How do you grip a protein surface crowded with carboxylates? Acidic side chains are comfortable in water, and a binder has to compensate for any water it displaces. This site on a DUF551 domain-containing protein from Streptomyces poses that problem, with an acidic helix lying beside a stretch of mixed greasy and polar residues.

Target sequence: MSEFIMPAGEEAHEILLDIAEEMVTIFHISRAEAVARINQAWGTQSFDEEPILLGHELPEHWAYAIYYVGDVPYWEAAADRSQWQVKEPPPSNSPMWTINPDA

Starting minibinder, 73 residues: NNDSGLTSEEKAEKKKQRKHLKRAIRLYHQLVELYNNGDGEGAEEILSLIYKVKGQIEDIIKIYFPDEDFVLQ

In silico complex, binder last:
């Protein structure tokens, strides 16, 4: 069973895994939380058919788009990141948490 | 290989960009196929995406793989 709740073909699944890895690395969150946030953002999408539109951006782009409220200038070294608002993670009882965070 | 003299960080970035490039090239061909096999509905939107993805591919090649030859049809 896939840890992502939306339909995804093989390539899209690899991209979703890469996005989760970027989120763990960049934001220092658990993999369980990264997956839950992806499920919250895109749980109603479908990625099981071509064209695989996820592939036109780096996983880093999607990681920032999922994690922060609005568009944040993550590419700008001088940006004041303390003003960026982090989206709330899904509630702890949400079905978006497909991975047990208490590994 | 062309990675001589790159830092570990630069090698990692180039690896990420190569993976992205391969995905973008596949997407380009998928969009072209969708455009060619379509009935005209949404054709302008599909063409706009084709041009956008083509531009991204060309930029990635220019910045990260300038000594490699790539051909898009």
């Amino acid at each position: 069973m896939s840890e992502f709740i939306m339909p995804a073909g093989e390539e899209a699944h690899e991209i979703l895994l890469d996005i989760a890895e970027e989120m763990v690395t960049i934001f220092h969150i658990s993999r369980a939380e990264a997956v839950a946030r992806i499920n919250q953002a895109w749980g109603t999408q479908s990625f099981d058919e071509e064209p695989i539109l996820l592939g036109h951006e780096l996983p880093e782009h999607w990681a920032y788009a999922i994690y922060y409220v609005g568009d944040v200038p993550y590419w700008e070294a001088a940006a004041d990141r303390s003003q960026w608002q982090v989206k709330e993670p899904p509630p702890s009882n949400s079905p978006m948490w497909t991975i047990n965070p208490d590994a | 290989n062309n990675d001589s003299g790159l830092t570990s960080e630069e090698k990692a970035e180039k690896k990420k960009q190569r993976k992205h490039l391969k995905r973008a090239i596949r997407l380009y061909h998928q969009l072209v196929e969708l455009y060619n096999n379509g009935d005209g509905e949404g054709a302008e939107e599909i063409l706009s995406l084709i041009y956008k993805v083509k531009g991204q591919i060309e930029d990635i090649i220019k910045i990260y793989f300038p000594d490699e030859d790539f051909v898009l049809q």

The binder's first helix supplies most of the starting contacts. Its K16, K19, R23 and R26 face the target's acidic helix, while its H20, L27, Q30, L31 and L34 lie along target residues E50 to L58. Every structure and outcome here is computed, not measured, with effects judged by comparing predicted interfaces. Each mutant is built on the current lead, the best binder so far.

## Mutant 1: positions 16 and 26

Problem: Could K16→E with R26→G weaken the interaction with the target?

Solution: Yes, predicted binding is far weaker, with no reliable placement of the binder. In the lead, K16 forms a salt bridge with target E22, and R26 with target E11. Glutamate reverses one charge, while glycine removes the other and may loosen the helix.

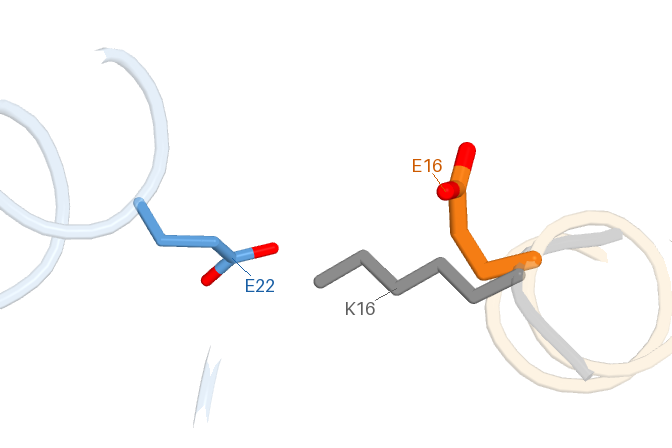
K16→E overlaid on the lead's pose near target E22, with the old side chain gray, the new one orange and the target blue. Throughout, dashed lines are the polar contacts of just the one model drawn; some don't hold up in repeat predictions, and the text doesn't count them.

## Mutant 2: positions 19 and 23

Problem: Tighter or looser binding after K19→R and R23→A?

Solution: Much looser, the prediction says, and no clear complex emerges. Both original residues pair with target D18, and R23 also rests against target I15. Arginine preserves the charge at 19, so the stubby alanine is the likelier culprit.

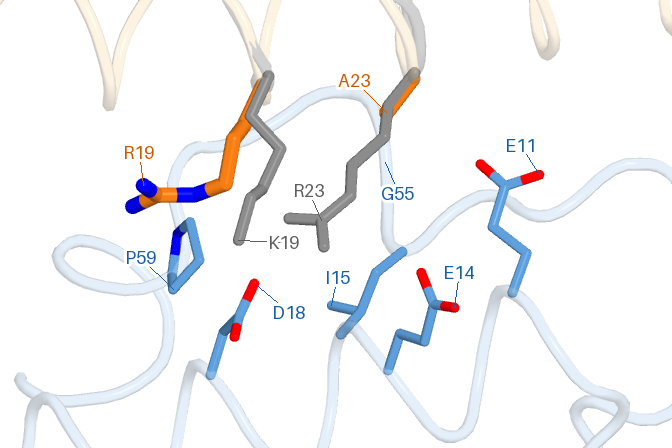
K19→R and R23→A overlaid on the lead's pose, near target I15 and D18.

## Mutant 3: positions 23 and 26

Problem: If we swap in R23→L and R26→N, does the binder hold on any differently?

Solution: Yes, its predicted hold is far poorer, and its position uncertain. Leucine might still cover target I15, but neither neutral newcomer can replace the arginines' salt bridges to target D18 and E11.

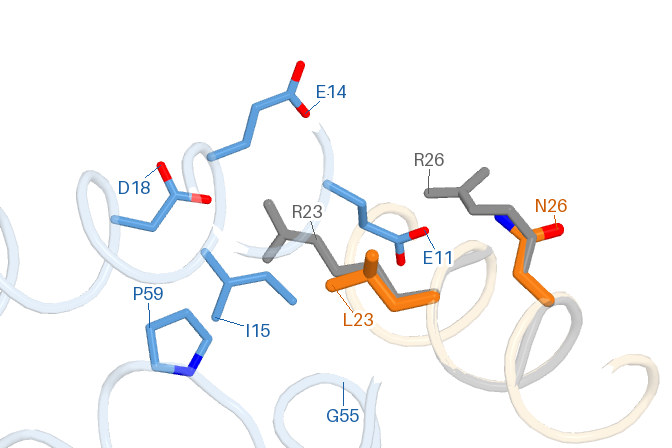
R23→L and R26→N overlaid on the lead's pose, near target E11, I15 and D18.

## Mutant 4: positions 16 and 27

Problem: Is K16→R with L27→K better, worse or the same as the current lead?

Solution: Far worse, with no convincing predicted complex. Arginine could in principle still pair with target E22. Binder L27, however, nestles against target P51, L53 and H56, where a lysine's charge is probably costly to bury.

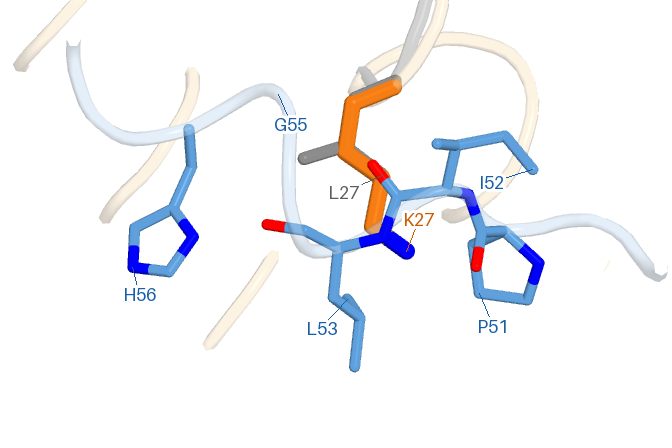
L27→K overlaid on the lead's pose, near target P51, L53 and H56.

## Mutant 5: positions 16 and 19

Problem: Could K16→H with K19→H weaken the interaction?

Solution: Yes, it is expected to weaken greatly, and the binder finds no dependable position. The lysines reach target E22 and D18. Histidine is shorter and mostly uncharged at neutral pH, so it likely replaces those salt bridges poorly.

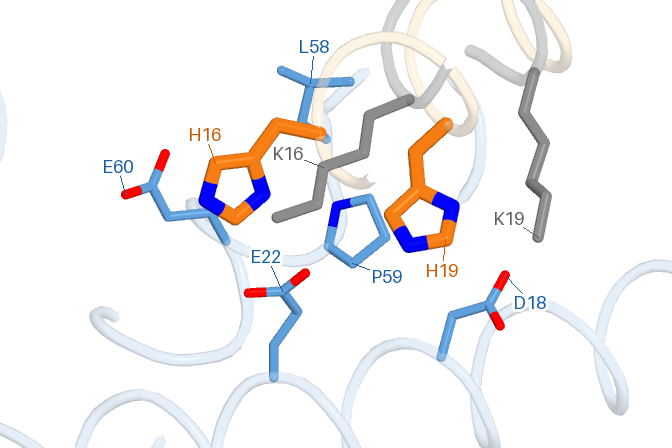
K16→H and K19→H with target D18, E22 and L58.

## Mutant 6: positions 20 and 73

Problem: Tighter or looser binding after H20→Y and Q73→N?

Solution: Tighter, by prediction, and this becomes the current lead. Binder H20 hydrogen-bonds to the backbone of target H56. Tyrosine instead reaches target E22 and lays its larger ring against L58 and P59. On the binder's second helix, L49 and V53 also gain contact with target H56. Loop position 73 makes no lasting contact either way, so tyrosine is the probable, though unproven, contributor.

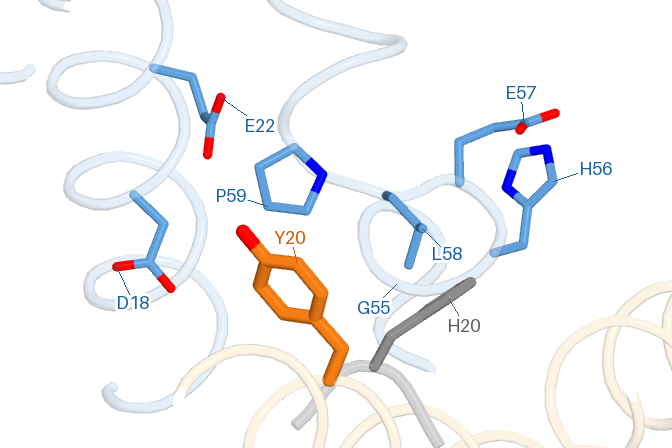
H20→Y with target E22, H56, L58 and P59.

## Mutant 7: positions 20 and 56

Problem: With Y20→M and Q56→D, does the binder hold on any differently?

Solution: Yes, it loses much of its predicted hold. Methionine touches target H56, E57 and L58 but lacks tyrosine's hydrogen bond to E22, and binder L49 and V53 lose their contact with target H56. Position 56 only grazes the target before and after, though aspartate may be unwelcome near so much negative charge.

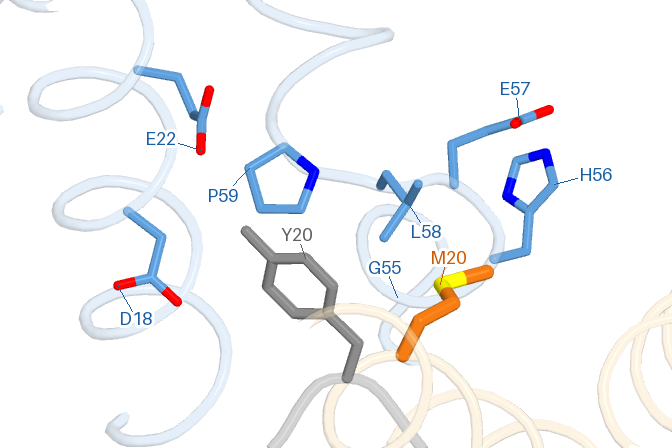
Y20→M with target E22, H56, E57 and L58.

## Mutant 8: positions 19 and 34

Problem: Is K19→P with L34→V better, worse or the same for binding?

Solution: Far worse in the prediction, which cannot place the binder with confidence. Proline removes the salt bridge to target D18 and likely distorts the first helix. Valine shortens a side chain that leans on target P51.

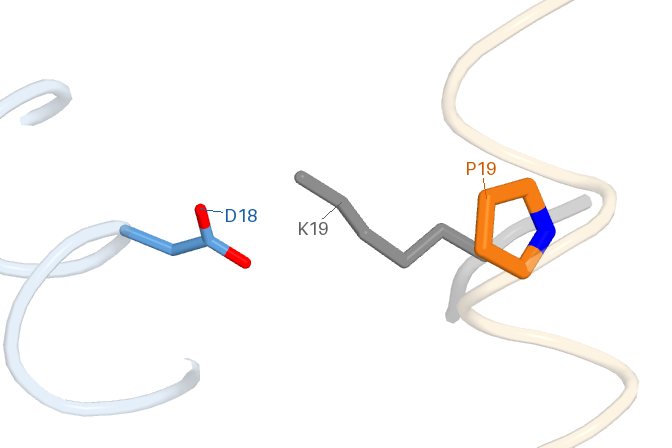
K19→P overlaid on the lead's pose, near target D18.

## Mutant 9: positions 27 and 49

Problem: Could L27→R with L49→F weaken the interaction?

Solution: Yes, it is predicted to. Arginine keeps leucine's neighbours and adds a salt bridge to target E11, while phenylalanine touches target L53 as well as H56. But binder Q30 loses its hydrogen bond to the target's I52 backbone, and binder L31 leaves target P51. Those losses may outweigh the gains.

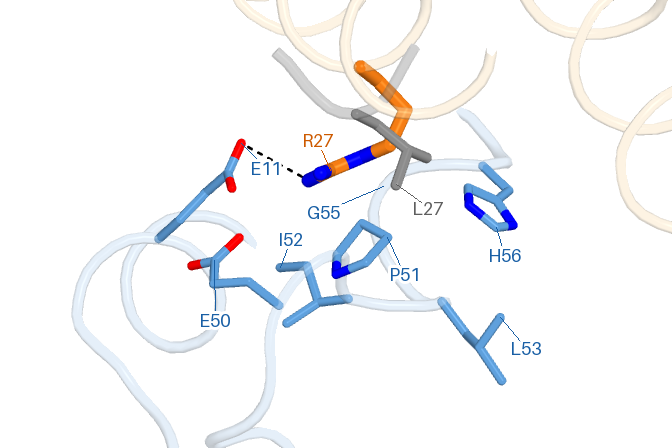
L27→R with target E11, P51, I52 and H56.

## Mutant 10: positions 31 and 49

Problem: Tighter or looser binding after L31→Y and L49→H?

Solution: Far looser as modelled, with no trustworthy arrangement of the two proteins. Binder L31 sits against target P51, and binder L49 against target H56. Stiffer, more polar rings may fit these spots poorly.

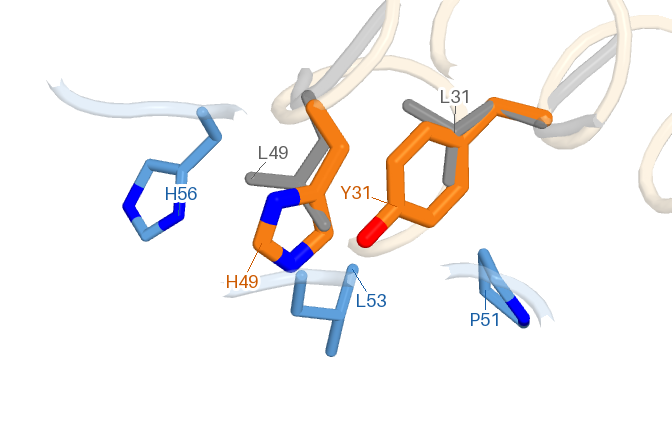
L31→Y and L49→H overlaid on the lead's pose, near target P51, L53 and H56.

## Mutant 11: positions 17 and 24

Problem: If we swap in Q17→H and A24→L, does the binder's hold change?

Solution: Yes, it is predicted to hold on better, and both substitutions join the current lead. Two previously idle first-helix positions now engage: H17 meets target L58, and L24 meets target H56. Binder K16 also reaches target L58, and Y20 now hydrogen-bonds to the target's H56 backbone while leaving P59. The added packing plausibly outweighs the contacts given up.

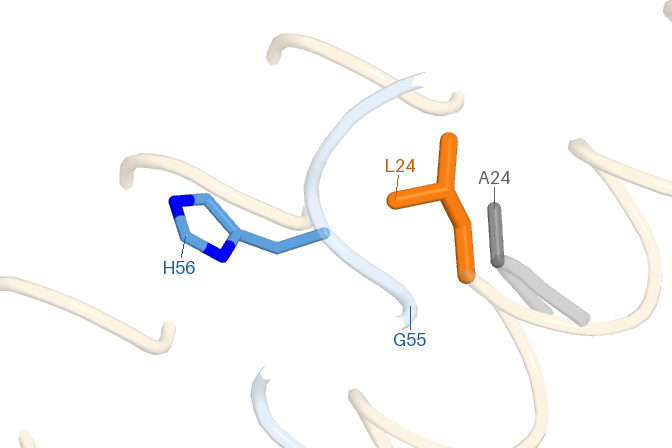
A24→L with target G55 and H56.

## Mutant 12: positions 20 and 27

Problem: Is Y20→L with L27→Q better, worse or the same as the current lead?

Solution: Far worse for predicted binding. Leucine keeps tyrosine's neighbours but cannot make its backbone hydrogen bond, and binder K16 and H17 both leave target L58. Glutamine gains hydrogen bonds to target E50 and the I52 backbone but loses L53. Such bonds may do little more than replace those to water.

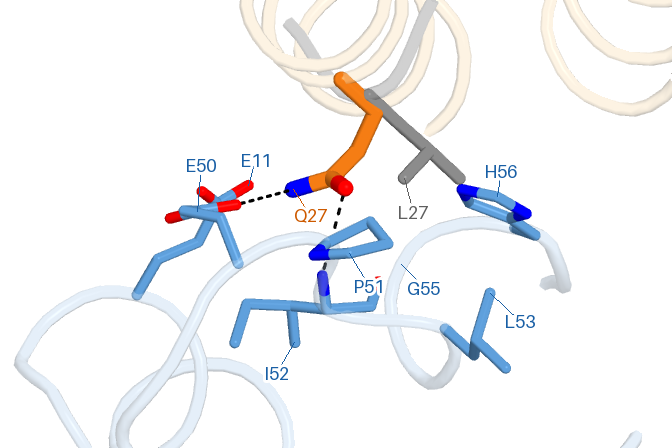
L27→Q with target E50, P51, I52 and L53.

## Mutant 13: positions 16 and 23

Problem: Could K16→S with R23→K weaken the interaction?

Solution: Yes, sharply, according to a prediction that leaves the binding geometry unresolved. Serine is probably too short for lysine's contacts with target E22 and L58. Binder R23 bridges target E14 and D18, which lysine may not manage without arginine's broad, forked tip.

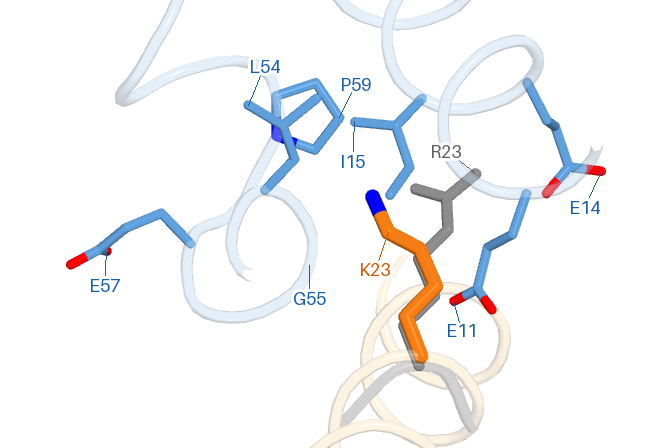
R23→K overlaid on the lead's pose, near target E11, E14 and I15.

## Mutant 14: positions 16 and 24

Problem: Tighter or looser binding after K16→F and L24→Y?

Solution: Much looser is the expectation, with no well-defined complex. Phenylalanine gives up the salt bridge to target E22, and tyrosine may be too bulky where leucine meets target H56. Either could be responsible.

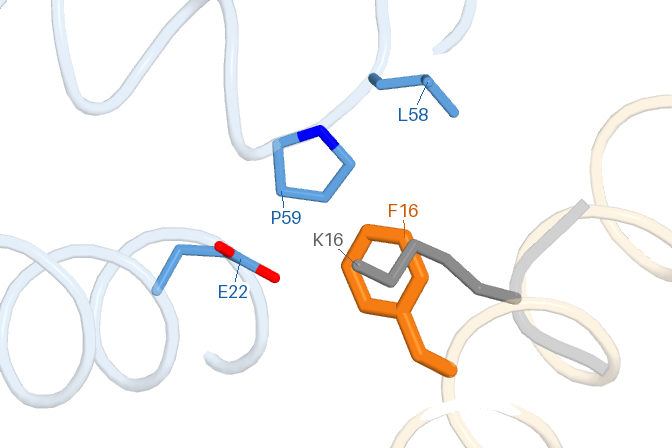
K16→F with target E22, L58 and P59.

## Mutant 15: positions 20 and 23

Problem: With Y20→Q and R23→E, does the binder hold on any differently?

Solution: Yes, its computed hold drops steeply, and its placement is doubtful. Glutamine removes the ring lying across target H56, E57 and L58. Glutamate puts a negative charge where arginine pairs with target E14 and D18, likely turning attraction into repulsion.

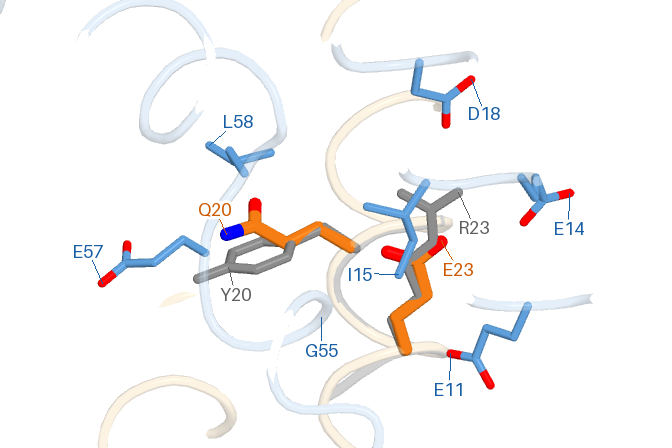
Y20→Q and R23→E overlaid on the lead's pose, near target E14, D18 and L58.

## Mutant 16: positions 26 and 30

Problem: Is R26→Y with Q30→R better, worse or the same for binding?

Solution: Far worse, as modelled. Both newcomers engage target E50, tyrosine by a hydrogen bond and arginine by a salt bridge. The price is R26's salt bridge to target E11, plus Q30's contacts with target P51 and the I52 backbone. Engaging E50 appears to be poor compensation.

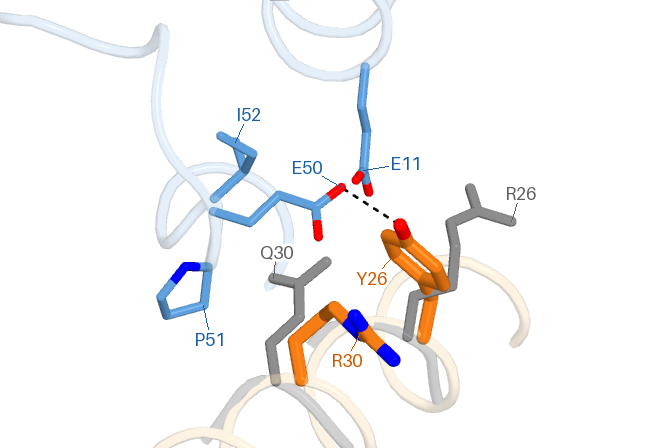
R26→Y and Q30→R with target E11, E50, P51 and I52.

## Mutant 17: positions 52 and 56

Problem: Could K52→M with Q56→K weaken the interaction?

Solution: Unlikely; it is predicted to strengthen it, and both second-helix substitutions enter the current lead. Where K52 only brushes the target, methionine's flexible, nonpolar chain settles against target H56. Lysine at 56 keeps glutamine's hydrogen bond to that histidine's backbone and adds a salt bridge to target E57. Either or both may explain the gain.

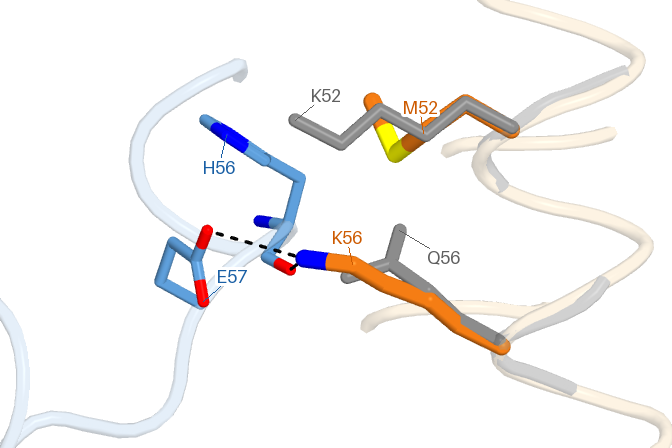
K52→M and Q56→K with target H56 and E57.

## Mutant 18: positions 20 and 30

Problem: Tighter or looser binding after Y20→D and Q30→E?

Solution: Far looser by prediction, with no credible bound position. The original residues hydrogen-bond to the target backbone at H56 and I52. Their replacements cannot ordinarily donate hydrogen bonds, and are probably repelled by target E57 and E50.

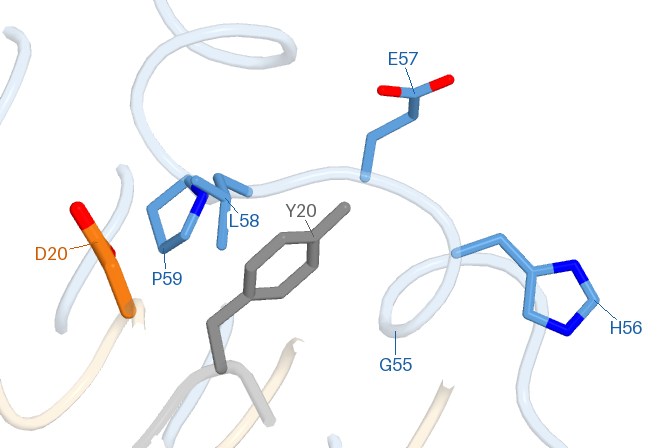
Y20→D with target H56, E57 and L58.

## Mutant 19: positions 7 and 71

Problem: If we swap in T7→S and V71→D, does the binder's hold change?

Solution: Not really; predicted binding is about the same, and the current lead stays. Both positions lie in binder loops without lasting target contact before or after, which probably explains why even an added acid is tolerated.

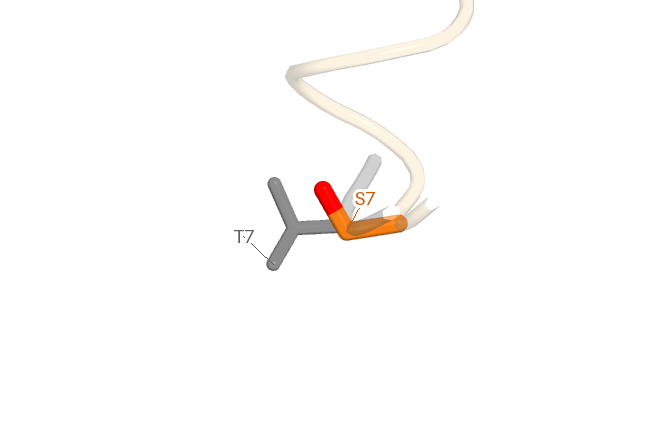
T7→S, with no target residue close enough to draw.

## What this target wants

The best design is mutant 17, predicted to bind far better than the start and with a confidently modelled interface. It carries Q17→H, H20→Y, A24→L, K52→M, Q56→K and Q73→N.

Final sequence: NNDSGLTSEEKAEKKKHRKYLKRLIRLYHQLVELYNNGDGEGAEEILSLIYMVKGKIEDIIKIYFPDEDFVLN

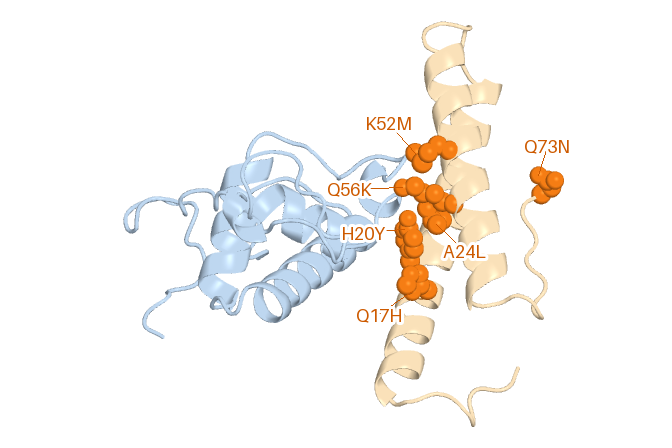
The final complex, with the target pale blue, the binder pale orange and side chains that differ from the start as orange spheres.

The predictions favor long, positive side chains facing the target's acids: binder K19 and R23 at D18, R26 at E11, and K56 at E57. Binder K16 also stays, although it ends up against target L58 without its earlier salt bridge.

Beside those charges, they favor close packing. The binder's L27, L31 and L34 cover target P51, its L24, L27 and M52 surround target H56, and its H17 and Y20 rings meet target L58. Binder Y20, Q30 and K56 add hydrogen bonds to the target's backbone.

Because the substitutions come in pairs, individual preferences remain inferences. Still, the predictions argue against new acids on the binding face, stripping its arginines, proline or glycine in the first helix, and polar replacements for the interface leucines. They favor adding contacts around the existing ones, and disfavor new salt bridges that cost a backbone hydrogen bond and the packing beside it.